Shaping a nanobody to a charged surface on a transposase domain

A site that mixes charged side chains, hydrophobic patches and exposed backbone poses a chemical problem: a binder has to cover the greasy parts while compensating every polar group it strips of water. The site here, made of helices and a basic loop, belonged to the transposase TnpC homeodomain domain-containing protein of Reyranella soli.

The target sequence was: MPSDLSAQRVELDCRRAELHCRSKALKAPRRDATEAQERAFVAELDRLEVASDELEQEISDLKTRAGQPLA

The starting nanobody was: QVQLVESGGGLAKPGGSLRLSCVATGTSVRFLAMGWYRQAPGKDRELVAEIDIDGTANYADSVKGRFTISRDDAKNAVYLQMSDLKSEDTAVYYCNIGPNGGGAEDPDDLAYWGQGTRVTVSS

In silico complex, binder last:
Amino acid sequence: MPSDLSAQRVELDCRRAELHCRSKALKAPRRDATEAQERAFVAELDRLEVASDELEQEISDLKTRAGQPLA
Amino acid sequence: QVQLVESGGGLAKPGGSLRLSCVATGTSVRFLAMGWYRQAPGKDRELVAEIDIDGTANYADSVKGRFTISRDDAKNAVYLQMSDLKSEDTAVYYCNIGPNGGGAEDPDDLAYWGQGTRVTVSS
């Protein structure tokens, strides 16, 4: 129970760091970018937003399990 | 399509204050560094302030202690609070999507700029 939550916490911290690095590596298109490059940029932003929202949901779920209600 | 719209410019006296706003549409700025540049007549566009995705801000030496950049990702916006304005702050101010992590390349290569908002500081 406590060790399971600790391992989950470490995993979530790693995923947060990975999202941060992925975001830091993101480059806005240059002025001469094609429409395809702009679409790929917007698509990557959408993927980051989804991944971040999923991570926030898992953090919320972990907090709930830390106070775990009985069935 | 991505658009940036600046507002809040105008006429100020030396020592006065203005607050610039930039609202993005067509993309989320949550995961993007944002910046303010300015261009005085006959000069190159220069970085004024930039703010990274983690809220870390960086400023040109000429504005440190007088200007504050901030972001509100829920409103998809970035702001520049300008205080203790000086005549040399007179310029058109542009919002942009900059490189994450700072260290902007040549600003002429960046794709996403607002239309600019004029700031005039005169006695």

Numbering ran sequentially along each chain, with no antibody scheme. The structures and binding effects, however plausible, were all computed and never measured.

1. The first design changed Ser28, in the binder's CDR1, which only grazed the target's Leu45 and Glu49. With Ser28Arg, predicted binding held steady. The arginine lay against Glu49 and formed a salt bridge, perhaps gaining little more than the two charges gave up in hydration. The starting design stayed in place.

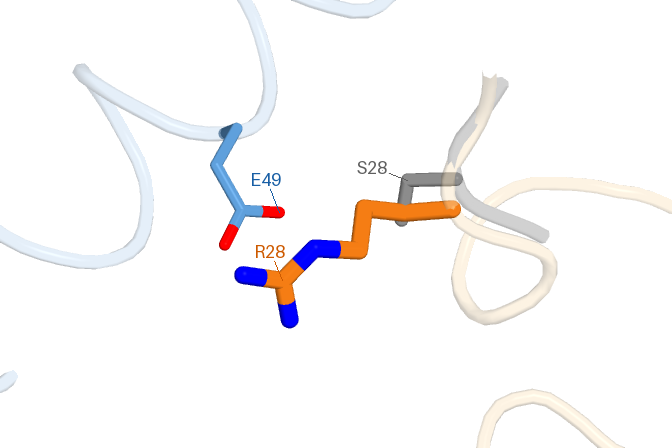
Ser28Arg is shown beside target Glu49, with the old side chain gray, the new one orange and the target residue blue. These views use one predicted model apiece and draw its polar contacts as dashes; the description keeps to bonds found in a majority of the models.

2. Next came Ser28Asn/Leu32Glu/Ile53Ser/Ala111Gln. Besides the light contacts of Ser28, binder Leu32 had rested on target Phe41 and Leu45, Ile53 in CDR2 on target His20 and Ser23, and Ala111 in CDR3 on target Arg30. The predicted effect on binding was strongly detrimental, and the changes were dropped. No reliable pose emerged. A carboxylate facing the hydrophobic patch was a plausible cause, though no change was tested alone.

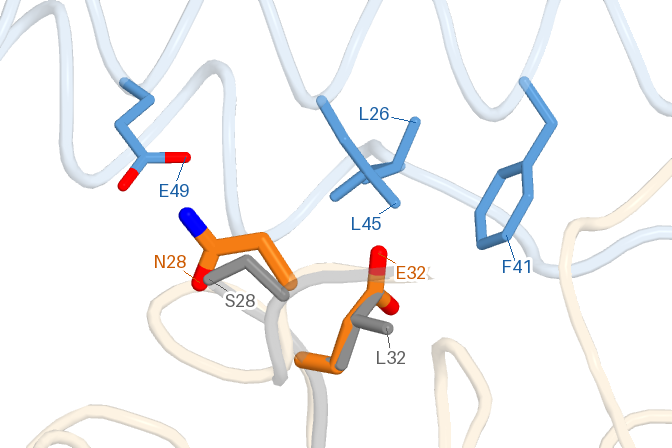
Leu32Glu and Ser28Asn are laid onto the earlier pose, with target Leu26, Phe41, Leu45 and Glu49.

3. Ser28Asp/Leu32Tyr/Asn100Ser/Asp109Glu altered the same CDR1 positions and two in CDR3. Binder Asn100 had hydrogen-bonded to the target's Ser23 backbone and leaned on its Lys24, while binder Asp109 had paired with target Arg30 and the Arg31 backbone. When binding was modelled, the result was a large loss relative to the starting design. The complex could not be placed with confidence, so crowding by the tyrosine or disturbed CDR3 contacts remained conjectures.

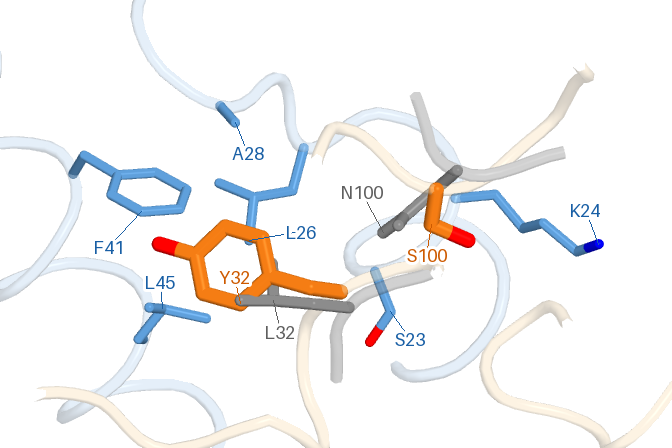
Leu32Tyr and Asn100Ser are laid onto the earlier pose, near target Ser23, Lys24, Phe41 and Leu45.

4. Ala111Thr replaced the binder's methyl group lying against target Arg30: likely on par with the starting design. Threonine hydrogen-bonded to the backbone of target Pro29, Arg30 and Arg31, but these bonds may merely have replaced ones to water. The change was not kept.

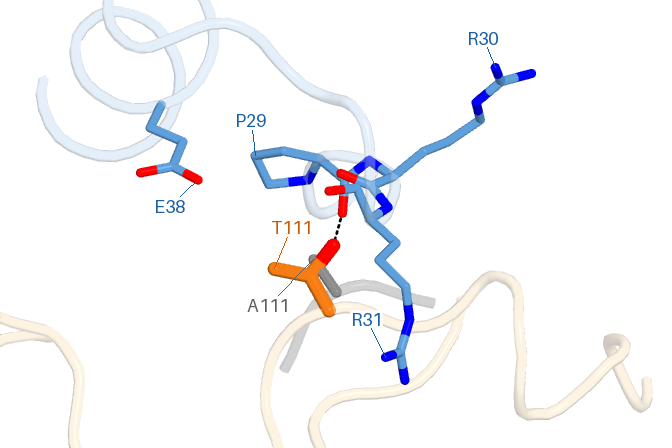
Ala111Thr is shown with target Pro29, Arg30, Arg31 and Glu38.

5. The same alanine beside target Arg30 then became aromatic. With Ala111Phe, computed binding stayed about level, so alanine remained. The ring spread over target Pro29, Arg30, Arg31, Ala33 and Glu38, while binder Asp54 and Tyr112 gained hydrogen bonds to target His20 and Glu38, respectively. Broader contact here was apparently not enough.

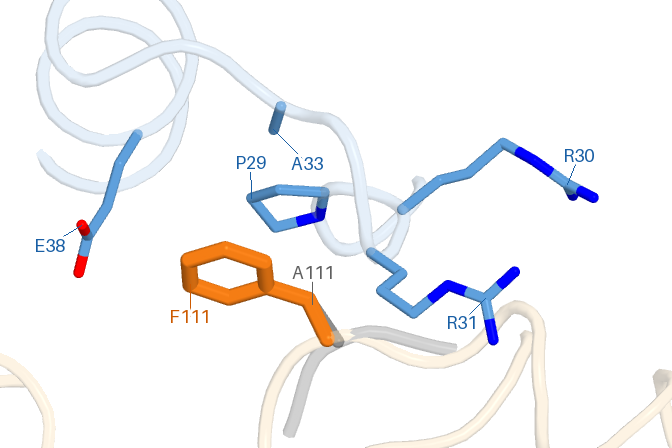
Ala111Phe is shown with target Pro29, Arg30, Arg31, Ala33 and Glu38.

6. Ala111Pro again replaced the alanine resting on target Arg30. Its predicted effect on binding was favorable, making this the best design so far. Proline only brushed target Pro29, Arg30 and Arg31. Elsewhere, binder Thr27 met target Val42, binder Ser28 hydrogen-bonded to target Glu49, and binder Ile97 reached target Ala28, although binder Tyr112 left target Pro29. Proline restricts the backbone, so it may have helped by shaping CDR3 and adjusting how the nanobody sat.

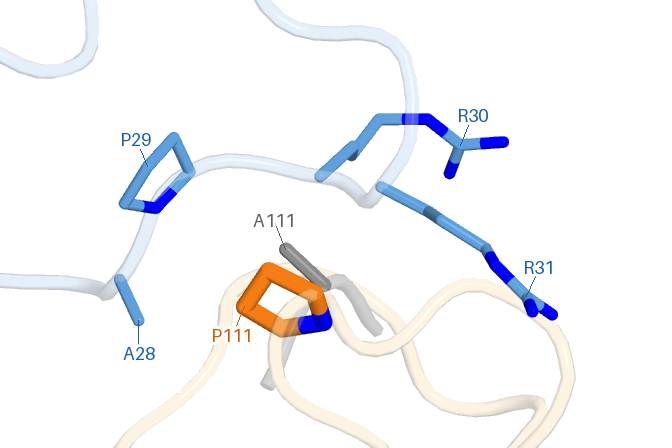
Ala111Pro is shown with target Ala28, Pro29, Arg30 and Arg31.

7. Gly26Asp/Asp108His/Asp109Tyr/Tyr112Thr was built on the proline design. Binder Gly26 had skimmed target Val42, both aspartates had made backbone hydrogen bonds to target Arg31, Asp109 had also paired with target Arg30, and Tyr112 had engaged target Glu38. Modelling of binding gave a large loss against the best design so far, and no dependable pose. Removing acids beside a basic loop, along with an aromatic contact, could have been responsible.

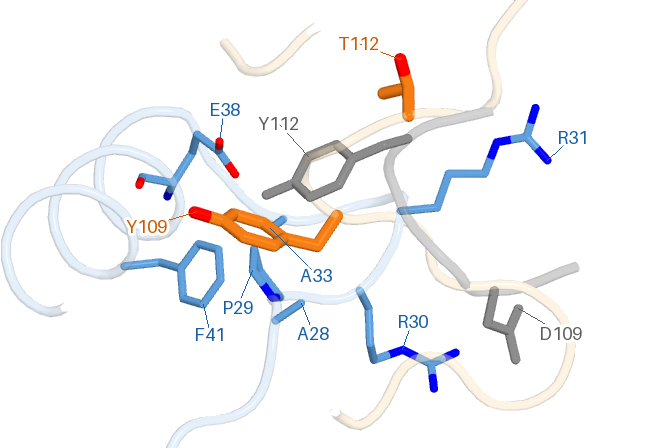
Asp109Tyr and Tyr112Thr are laid onto the earlier pose, near target Arg30, Arg31, Glu38 and Phe41.

8. Pro99Asp changed a CDR3 residue with no lasting target contact: likely a poorer binder than the best design so far. The aspartate lay against target Lys27 and formed a salt bridge with target Arg30, while binder Asp109 lost its own bridge to that arginine. Binder Asn100 and Pro111 gained contacts, but Thr27 and Ile97 lost theirs. The rearrangement seemed to cost more than it returned, and Pro99 stayed.

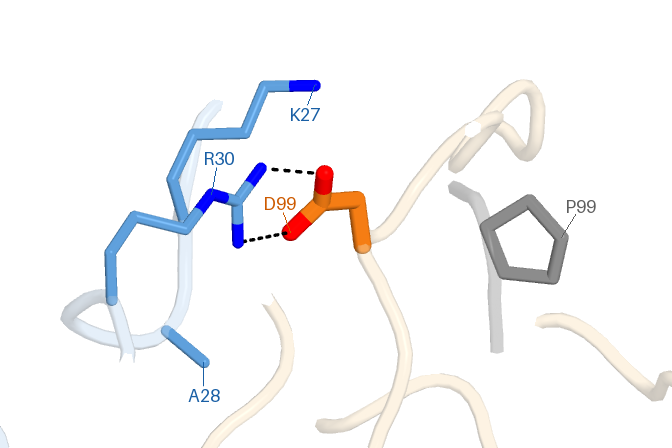
Pro99Asp is shown with target Lys27, Ala28 and Arg30, the old binder laid onto the new pose.

9. Pro99Gln/Ala104Val/Leu110Tyr/Pro111Leu changed CDR3 residues that had at most brushed the target loop from Pro29 to Arg31. With these changes, predicted binding held steady, and none was kept. Gln99 hydrogen-bonded to the target's Leu26 backbone, and Leu111 covered that loop stretch and target Glu38, while Val104 and Tyr110 made little or no contact. Binder Thr27 and Ile97 lost their packing, so gains and losses may have cancelled.

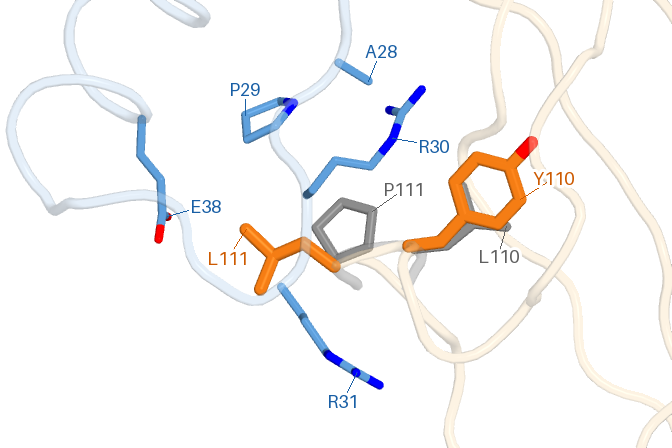
Pro111Leu and Leu110Tyr are shown with target Ala28, Pro29, Arg30, Arg31 and Glu38.

10. Gly26Tyr/Phe31Asp/Asp52Phe/Pro111Gly spanned all three CDRs. Binder Gly26 and Pro111 had made only glancing contacts, but Phe31 had nestled against target Ser23, Leu48, Glu49 and Ser52, and binder Asp52 had paired with target Lys24. The computed effect on binding was severely detrimental, with no trustworthy pose. Losing both aromatic packing and a salt bridge was a likely explanation, although the blame could not be divided.

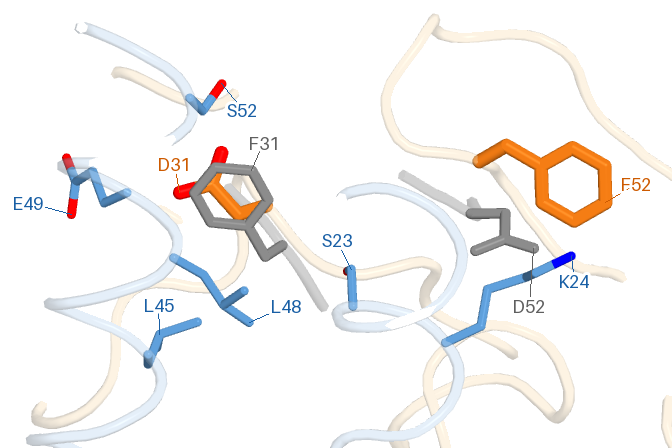
Phe31Asp and Asp52Phe are shown near target Ser23, Lys24, Leu48, Glu49 and Ser52.

11. Ser28Arg returned, now in the proline design, where the serine hydrogen-bonded to target Glu49. For predicted binding, the result was a large loss relative to the best design so far. No convincing pose was found, and the contacts did not explain why a previously neutral change cost so much.

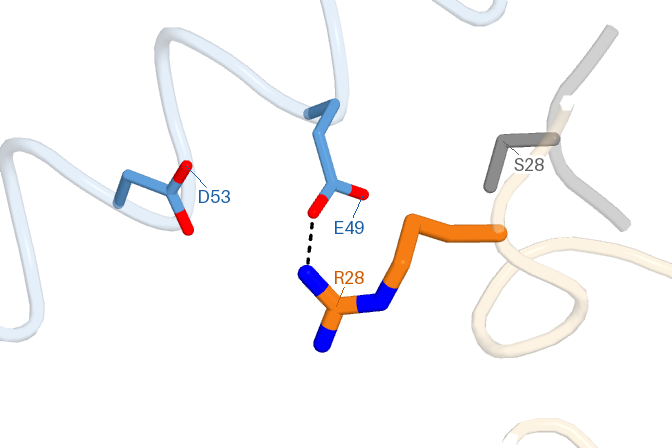
Ser28Arg is shown with target Glu49 and Asp53.

12. Ser28Arg/Leu32Ile/Leu110Tyr/Pro111Leu replaced the serine bonded to target Glu49, the leucine on target Phe41 and Leu45, and two residues skimming the target loop: likely a better binder, and it became the best design so far. Arg28 formed a salt bridge with target Glu49, and Ile32 added target Leu26 to its hydrophobic contacts. Tyr110 touched only lightly, while Leu111 packed against target Pro29, Arg31 and Glu38 and bonded backbone to backbone with Pro29. A closer hydrophobic fit may have helped, but the credit belonged to the combination.

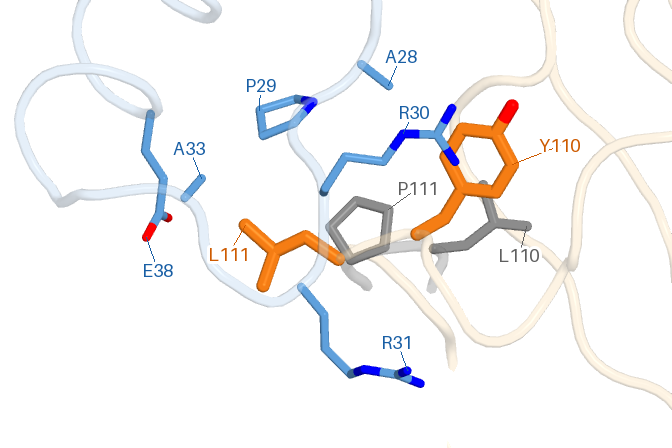
Pro111Leu and Leu110Tyr are shown near target Pro29, Arg30, Arg31 and Glu38.

13. Binder Asp108 had been hydrogen-bonding through its backbone to target Arg31. With Asp108Ser, modelled binding was about unchanged, and aspartate stayed. Serine made the same bond, suggesting that the main chain mattered more than the charge here.

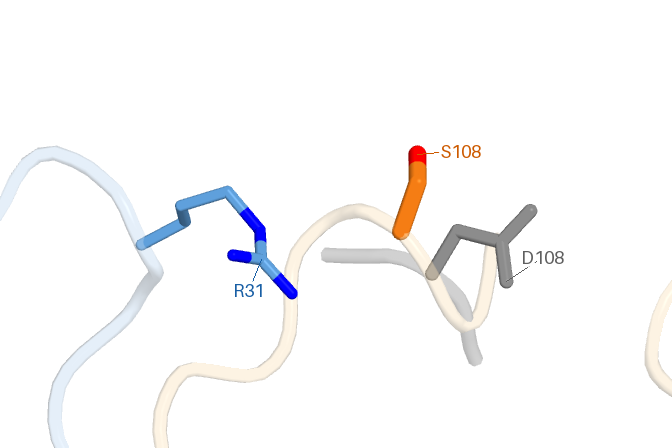
Asp108Ser is shown with target Arg31.

14. Tyr110Gly removed a binder ring that lightly touched the target from Ala28 to Arg31. The predicted effect on binding was neutral, and tyrosine remained. Glycine still grazed the loop, which implied that the ring contributed little.

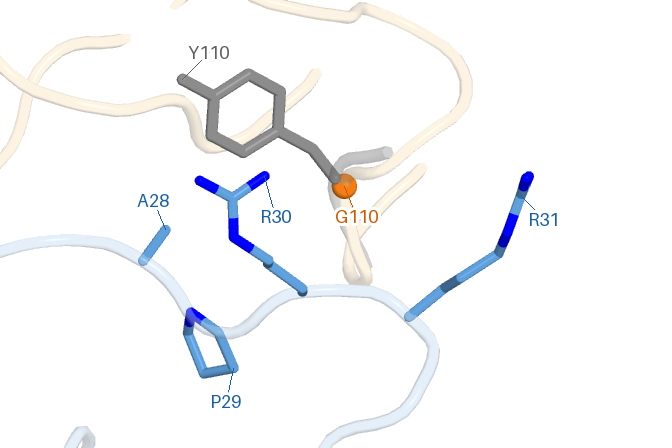
Tyr110Gly is shown with target Ala28, Pro29, Arg30 and Arg31.

15. Glu105Asp shortened a CDR3 acid that by then had no consistent target contact. When binding was computed, the result was parity with the best design so far, and glutamate stayed. Asp105 formed a salt bridge with target Arg30 while binder Asp109 stopped packing against it, possibly an even exchange.

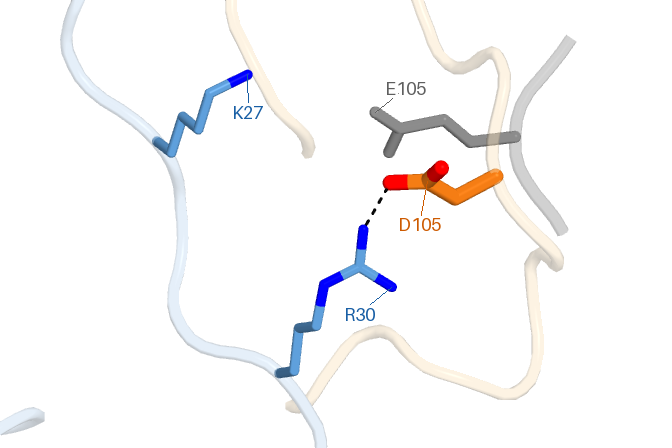
Glu105Asp is shown with target Lys27 and Arg30.

16. Pro99Asp came up again, now in design 12, where the proline still lacked a stable target contact: likely a better binder than the best design so far, and it was carried forward. Asp99 again met target Lys27 and Arg30, but now also hydrogen-bonded to the target's Ala28 backbone. Binder Tyr112 regained packing against target Glu38, while binder Phe31 and Asp109 lost some packing. The surrounding changes may have let the carboxylate sit better in the loop than it had in design 8.

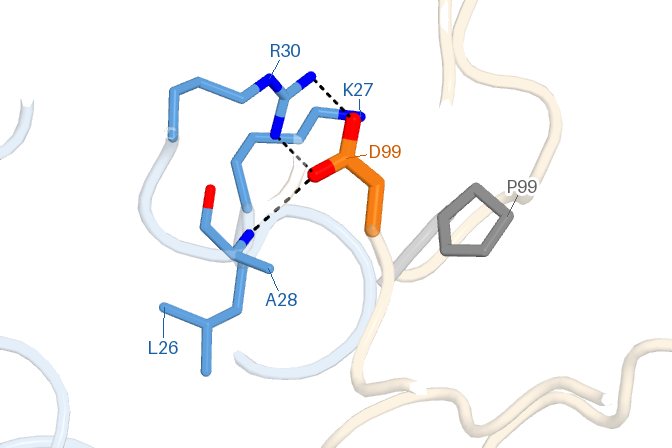
Pro99Asp is shown with target Leu26, Lys27, Ala28 and Arg30.

17. Binder Tyr112 lay against target Pro29, Glu38 and Phe41 and hydrogen-bonded to Glu38. With Tyr112Lys, predicted binding weakened, so tyrosine stayed. Lysine formed a salt bridge with Glu38 but lost the ring's packing, and binder Ile53 left target Ser23. Despite new contacts from binder Val2 and Ile97, a flexible charge seemed a poor substitute for a ring that served both polar and hydrophobic neighbors.

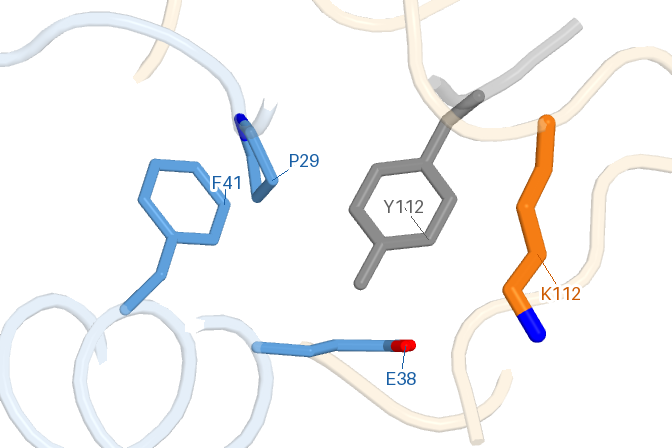
Tyr112Lys is shown with target Pro29, Glu38 and Phe41.

The best design overall was design 16, which carried Ser28Arg/Leu32Ile/Pro99Asp/Leu110Tyr/Ala111Leu and was predicted to bind far better than the start.

Its sequence was: QVQLVESGGGLAKPGGSLRLSCVATGTRVRFIAMGWYRQAPGKDRELVAEIDIDGTANYADSVKGRFTISRDDAKNAVYLQMSDLKSEDTAVYYCNIGDNGGGAEDPDDYLYWGQGTRVTVSS

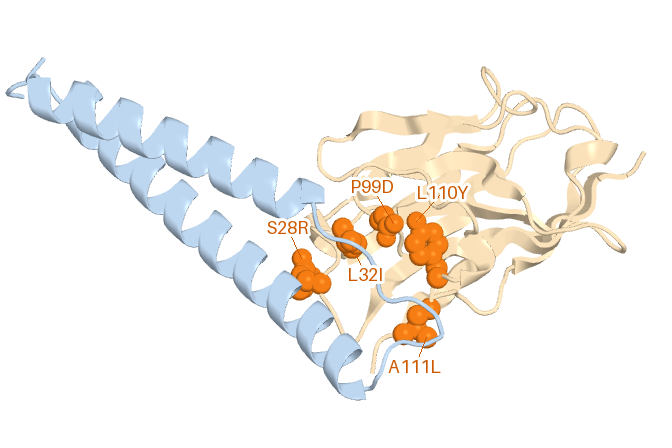
The final complex is shown with the target pale blue, the binder pale orange and the side chains that differ from the start as orange spheres.

The predictions favored a binder with hydrophobic packing on the target's helices, bordered by complementary charges. Binder Phe31 supplied a ring against target Leu48, and an aliphatic residue at binder position 32 covered target Phe41 and Leu45. Around them, binder Arg28, Arg30 and Asp52 paired with target Glu49, Asp53 and Lys24, respectively.

Along the basic loop, the predictions favored an acid at binder position 99 that reached both target Arg30 and the loop backbone, main-chain hydrogen bonds from binder positions 108, 109 and 111, and a tyrosine at 112 spanning loop and helix. Binder positions 108, 110 and 111 tolerated varied side chains.

The models argued against trading that tyrosine for lysine and, less firmly because the changes came in groups, against acids at binder positions 31 and 32. A new salt bridge alone did not reliably improve predicted binding, and both Arg28 and Asp99 in the binder were favored only in suitable company.